Interviewer: How does a binder grip a surface where leucines and prolines lie among glutamates, asparagines and aromatic rings? It has to cover nonpolar atoms without leaving polar groups stranded. That is the problem posed by this heavy-metal-associated domain-containing protein from Algoriphagus.

The target sequence is: MNLLSENIFPGDLGKTFLVNTNSQKDLTKIKDALTNLEQIDRVEIHAETYPVEISVFVNTLVPISLIEEKVFEIGCHALPKGPVIP

The starting minibinder, 91 residues long, is: MSFDQALVERLRVHVFMIREAFDEGYPSKKGLLRLVGDAREYINFARAYLKTQERIKPSGRRRRMVRRYLRQVAEARRSLNRVEREIRAAS

The predicted pose of the binder on its target:
């Protein structure tokens, strides 16, 4: 039994990622790409500091790797904030 | 990608992002050191998790993988220590 999960759980807490861009163009592309996915309810961007924090809210179980891959396709890195624990 | 592999890869990304931010001149020294602290906590978690995996005396193949991951965690720690020294030395 593996108690450590690599998934974002549905709910009102979301999962926050650090992203290595503060470009409005990059952030808009990231938000659009993620919100286009049916599994994702919304993306909140908190660009008050760098690295920028994005919070991803989902309606079904979503792998953290999906977020990482989508952000990488745009040319940035996403790093889940804190350890990946269920 | 396995959980163990993903865990180790995220350490590398963490150190890379700190190095990149420092080289590009933002955020502030205080902000960079906060990121270093976060990375160190993640490294400590990864090391503790992998040491637990080693302690249960897994099969030969699994044991070799765990030891390889532990070496990568140690490398990430050394890289983090280097960039931290550079950040602290910067004016």

Designer: Every structure and outcome here comes from prediction, and nothing is measured. Each candidate is compared with the parent sequence, meaning the best design up to that point.

Interviewer: What happens when the binder's Tyr26 goes to Leu?

Designer: The candidate ranks better and becomes the parent sequence. Both side chains reach from a binder loop to the target's Tyr50, so the contacts alone don't explain the gain. Leucine may fit against that ring more comfortably than another bulky aromatic does.

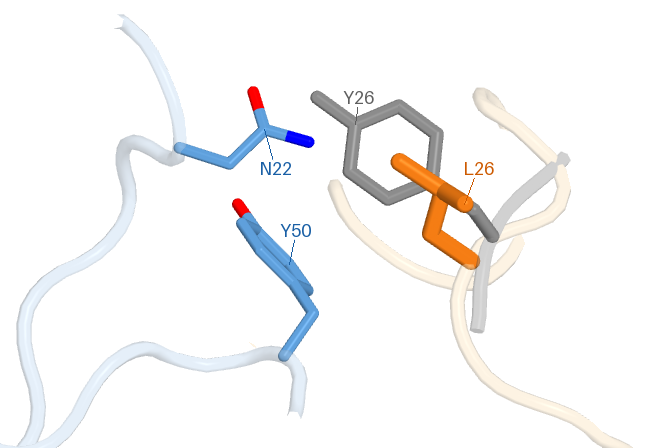
Tyr26 to Leu, with the old side chain in gray, the new one in orange, and target Asn22 and Tyr50 in blue. The close-ups each come from a single predicted structure, whose polar contacts are dashed; the description keeps to bonds found in a majority of the models.

Interviewer: And Leu26 to Val?

Designer: That ranks worse, so Leu26 stays. Valine still meets the target's Tyr50, but it is shorter and branches closer to the backbone. I infer that leucine offers a suitable reach without tyrosine's bulk.

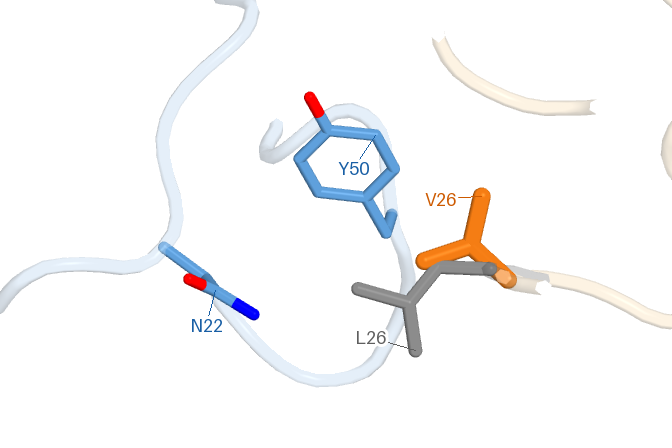
Leu26 to Val, beside target Asn22 and Tyr50.

Interviewer: How about Phe3 to Gly, Val13 to Leu and His14 to Thr together?

Designer: The combination ranks far worse. In the parent's first helix, Phe3 rests against target Glu6, Val13 against His77 and Leu79, and His14 against Leu79. The candidate has no reliable placement on the target, so its new contacts are unknown. Glycine removes a side chain and can loosen a helix, but no single substitution can be blamed.

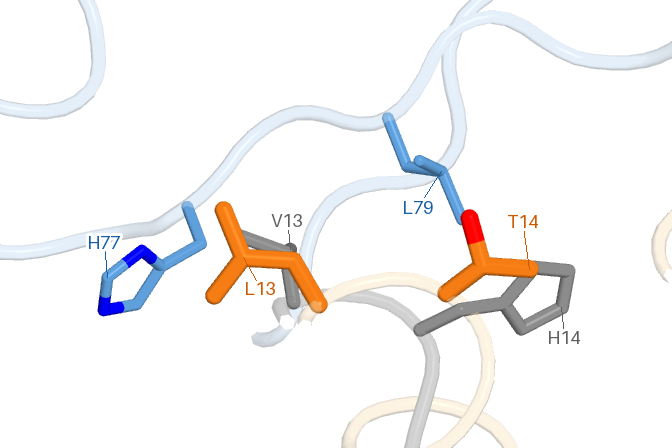
Val13 to Leu and His14 to Thr, with target His77 and Leu79.

Interviewer: What comes of Phe3 to Leu, Ala21 to Leu and Leu35 to Phe?

Designer: This set also ranks far worse. The parent uses Phe3 against target Glu6, Ala21 against Tyr50 and, from its second helix, Leu35 against Pro51. With the substitutions, the arrangement of the complex becomes uncertain. Enlarging both 21 and 35 might crowd that target loop, though their effects can't be separated from the loss of Phe3.

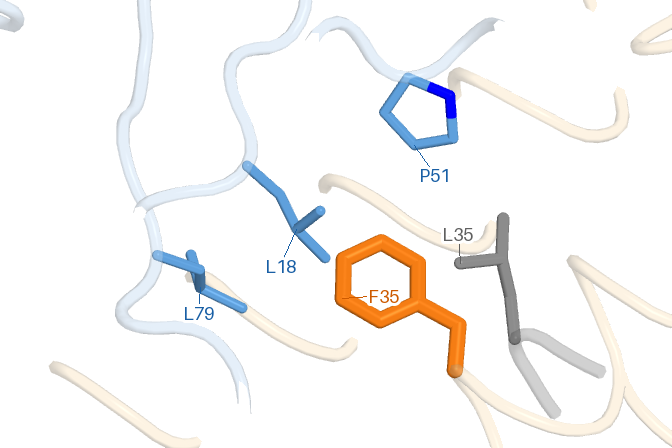
Leu35 to Phe, with target Leu18, Pro51 and Leu79.

Interviewer: What about Phe16 to Arg alone?

Designer: It ranks much worse. Phe16, in the first helix, lies against the target's His77, and with arginine no convincing complex is predicted. A flexible, charged chain is probably a poor replacement for a flat nonpolar face beside the histidine ring.

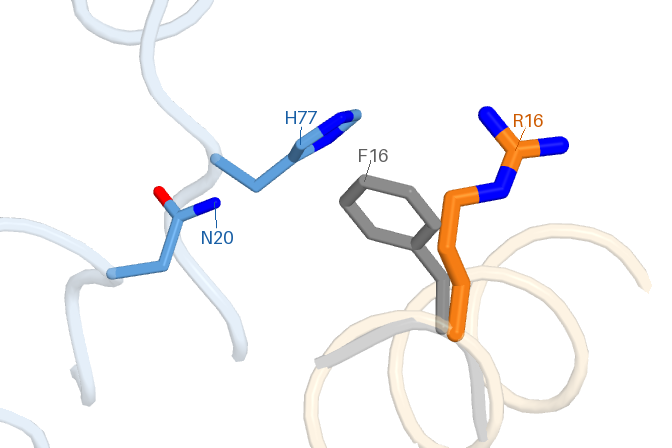
Phe16 to Arg, overlaid on the parent's pose near target Asn20 and His77.

Interviewer: How does Arg10 to Phe fare?

Designer: Far worse than the parent sequence. From the first helix, Arg10 forms salt bridges with target Glu6 and Glu68 and leans on Pro80. Phenylalanine offers those carboxylates neither positive charge nor hydrogen bonds, which may be why the candidate finds no dependable position.

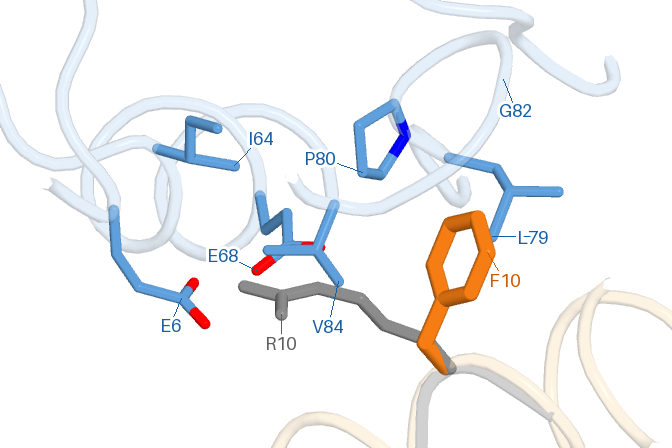
Arg10 to Phe, overlaid on the parent's pose near target Glu6, Glu68 and Pro80.

Interviewer: Take Leu7 to Lys, Glu20 to Asp and Leu35 to Tyr. Where does that land?

Designer: It ranks far worse. The parent's Leu7 has no consistent target partner, while Glu20, further along the first helix, hydrogen-bonds to target Asn20, and Leu35 touches Pro51. Aspartate shortens the reach and tyrosine adds a bulky ring with a hydroxyl, but with combined changes and an unresolved interface, the cause stays open.

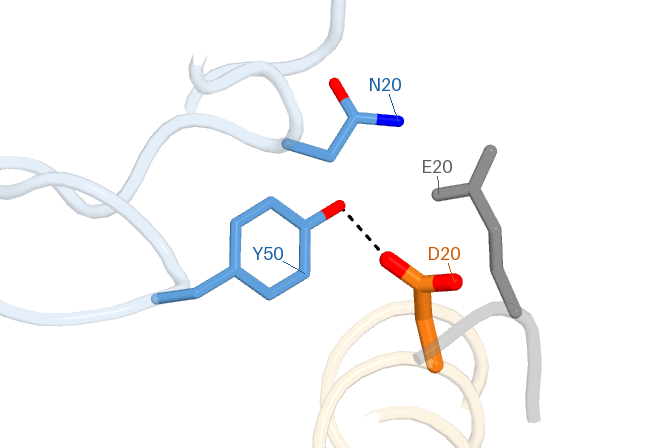
Glu20 to Asp, with target Asn20 and Tyr50.

Interviewer: And His14 to Lys?

Designer: The ranking is much worse. His14 sits against the target's Leu79, whereas the lysine candidate can't be placed with confidence. A compact, mostly neutral ring plausibly suits that nonpolar neighbor better than a charged amine that needs water.

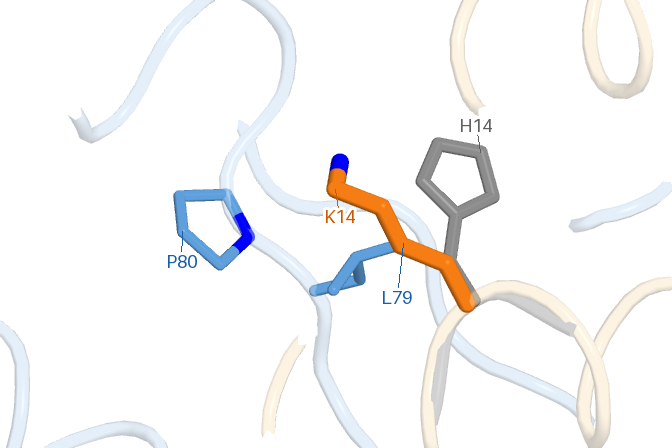
His14 to Lys, beside target Leu79 and Pro80.

Interviewer: What does Tyr42 to Val do?

Designer: It makes the candidate rank far worse. Tyr42 extends from the second helix to target Pro83 and Val84, and with valine the binding geometry is undetermined. A short, branched side chain with no polar group may be a poor match for this loop and its backbone.

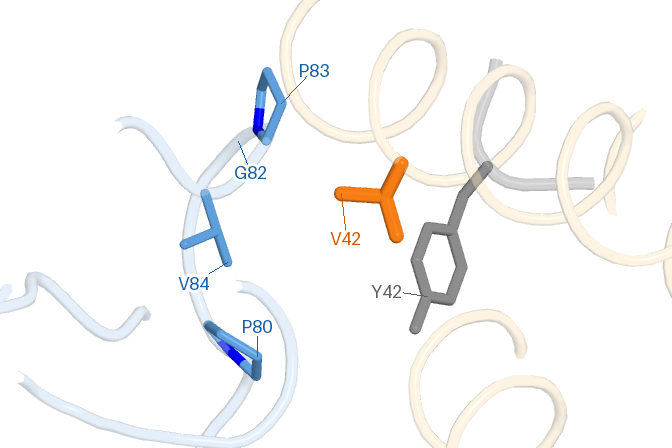
Tyr42 to Val, with target Gly82, Pro83 and Val84.

Interviewer: Suppose Val13 goes to Pro.

Designer: That ranks far worse too. Val13 nestles against target His77 and Leu79, and no trustworthy interface emerges with proline. Because proline lacks the backbone hydrogen that a helix uses for bonding, it probably distorts the helix carrying much of the interface.

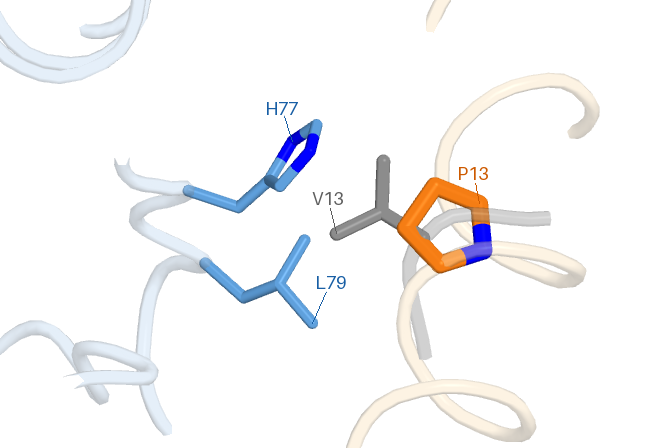
Val13 to Pro, facing target His77 and Leu79.

Interviewer: How does Arg10 to Leu compare?

Designer: It ranks far below the parent sequence. Leucine could in principle cover the target's Pro80, but it cannot replace the salt bridges to Glu6 and Glu68. The binder's position again becomes uncertain, suggesting that nonpolar contact alone is insufficient here.

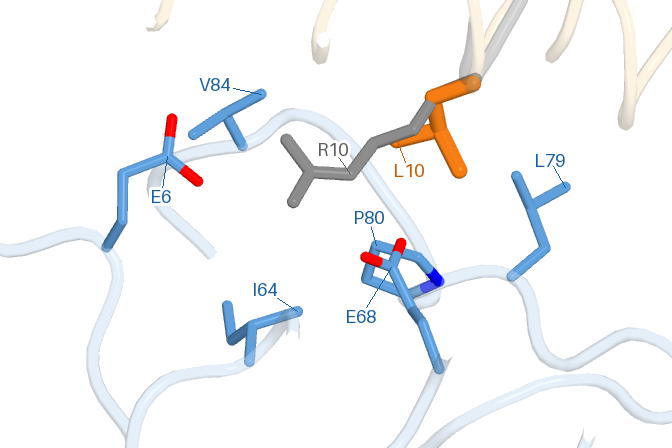
Arg10 to Leu, overlaid on the parent's pose near target Glu6, Glu68 and Pro80.

Interviewer: What about Glu20 to Thr, Leu26 to Tyr and Pro27 to Tyr?

Designer: Together they rank much worse. In the parent, Glu20 bonds to target Asn20, Leu26 rests on Tyr50, and its loop neighbor Pro27 only grazes that ring. The candidate yields no credible contacts to compare. It undoes the favorable substitution at 26, but shortening 20 or enlarging 27 could matter as well.

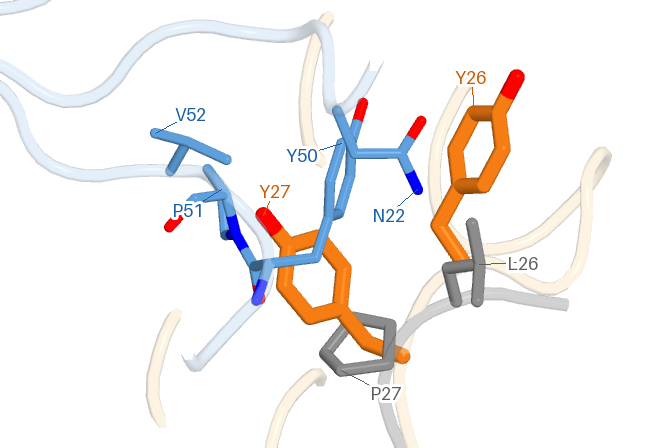
Leu26 to Tyr and Pro27 to Tyr, overlaid on the parent's pose near target Tyr50 and Pro51.

Interviewer: And Leu35 to Ala?

Designer: This candidate ranks far worse. Leu35 reaches the target's Pro51, and alanine's methyl group probably falls short, leaving a gap in the nonpolar packing. That remains an inference, since the predicted complex is unreliable.

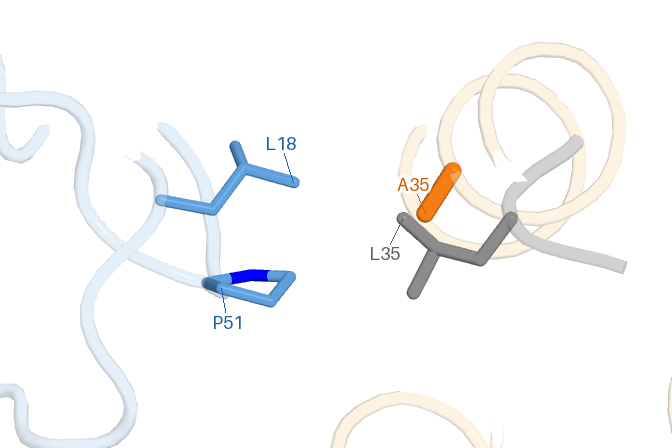
Leu35 to Ala, with target Leu18 and Pro51.

Interviewer: Where does Arg10 to Ile rank?

Designer: Far worse, with no settled position on the target. Like phenylalanine and leucine, isoleucine cannot pair with target Glu6 and Glu68. Different nonpolar shapes give the same result, which points to arginine's charge and hydrogen bonding as the likely requirement.

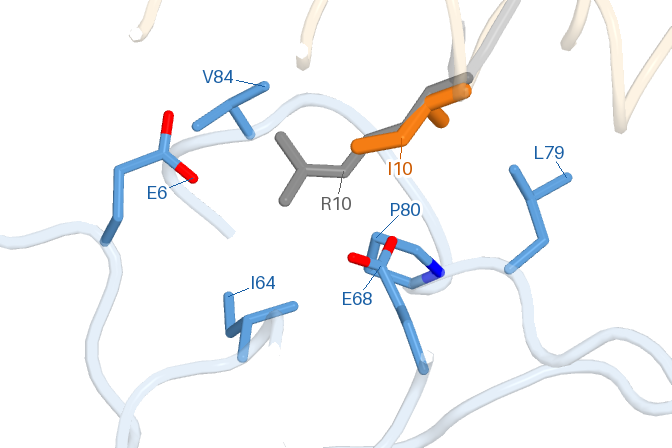
Arg10 to Ile, overlaid on the parent's pose near target Glu6, Glu68 and Pro80.

Interviewer: What happens with Tyr42 to Asn?

Designer: It ranks better, and Asn42 joins Leu26 in the parent sequence. Asparagine only brushes target Pro83 and Val84, where tyrosine makes fuller contact, but the binder's Phe3 and Leu7 now reach Val84. Removing the ring may let that loop settle closer to the first helix. Valine is also smaller and ranks far worse, so asparagine's polarity or shape presumably matters too.

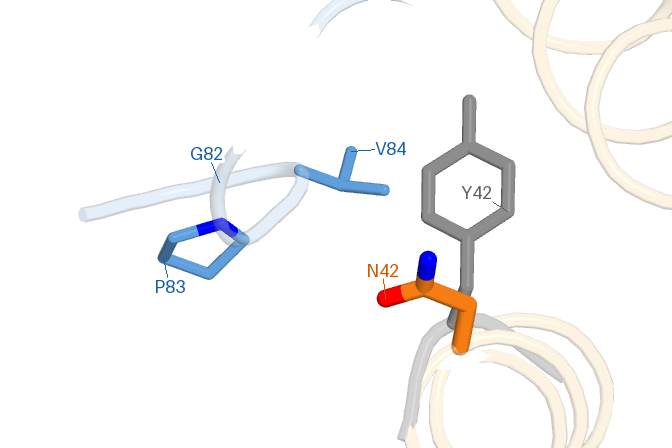
Tyr42 to Asn, with target Gly82, Pro83 and Val84.

Interviewer: And Phe45 to Ala?

Designer: That ranks far better and is carried forward. Phe45, in the second helix, contacts target Val84 and Ile85, while alanine keeps only Ile85. The binder's Phe3 also loses Val84, but Leu7 gains Ile85, and Asn42 now hydrogen-bonds to the backbone of target Gly82 and Val84. My reading is that the large ring holds this target segment away from a better fit.

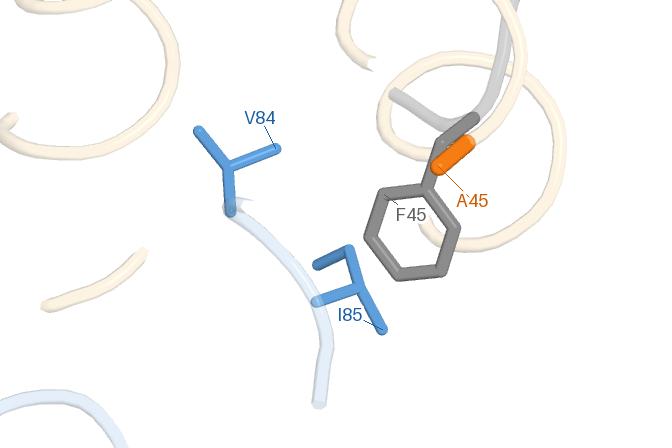
Phe45 to Ala, beside target Val84 and Ile85.

Interviewer: How do Glu9 to Lys, Pro27 to Met and Leu35 to Phe fare together?

Designer: The candidate ranks better, and all three are kept. In the first helix, Glu9 has no steady partner, whereas Lys9 forms a salt bridge with target Glu68. Met27 lies against target Tyr50 and Pro51, where proline only skims Tyr50. Phe35 retains Pro51 and adds Leu18. In exchange, the binder's Arg10 loses contact with target Leu79, Met17 with Val19, and Ala21 with Tyr50.

Complementary charge and broader nonpolar coverage are both plausible reasons, but no substitution earns the credit alone. Phe35 also appears in a combination that ranks far worse.

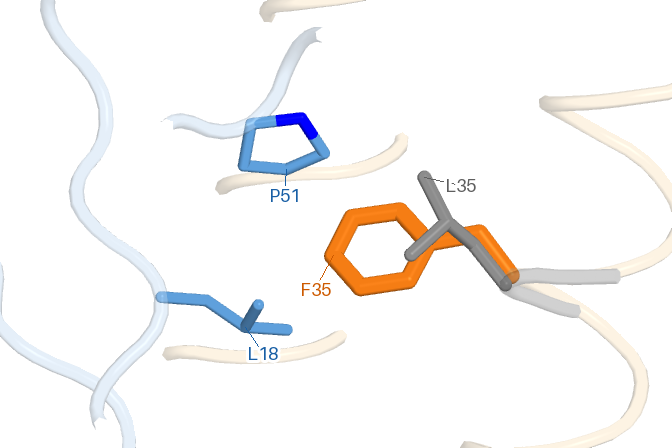
Leu35 to Phe, with target Leu18 and Pro51.

Interviewer: Which design ranks best overall?

Designer: This last candidate, which carries Lys9, Leu26, Met27, Phe35, Asn42 and Ala45. It ranks far better than the start, and its interface is predicted with confidence.

Its sequence is: MSFDQALVKRLRVHVFMIREAFDEGLMSKKGLLRFVGDARENINAARAYLKTQERIKPSGRRRRMVRRYLRQVAEARRSLNRVEREIRAAS

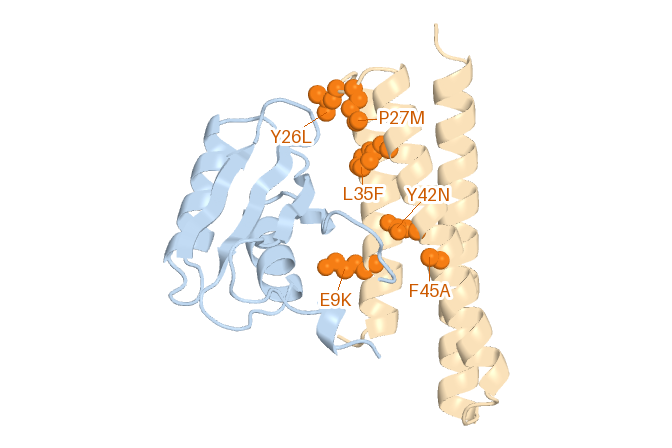
The whole final complex, with the target in pale blue, the binder in pale orange, and side chains that differ from the start as orange spheres.

Interviewer: So what does this target want from a binder?

Designer: The predictions favor an unbroken first helix that presents positive charge to target Glu6 and Glu68, through Arg10 and possibly Lys9. Along that helix, Val13, His14, Phe16 and Met17 supply nonpolar or ring surfaces for the patch around target Leu18, His77 and Leu79, and Glu20 offers a hydrogen bond to Asn20.

Around target Tyr50 and Pro51, they favor nonpolar side chains with enough reach: leucine at binder position 26, leucine or phenylalanine at 35, and perhaps methionine at 27. Near target Gly82 to Ile85 they favor less bulk, with a small Ala45 and a polar Asn42 that can bond to the backbone, while the binder's Phe3, Leu7 and Tyr49 gather around Ile85.

They argue against nonpolar residues at binder position 10, proline at 13, lysine at 14, arginine at 16, alanine at 35, and valine at 26 or 42.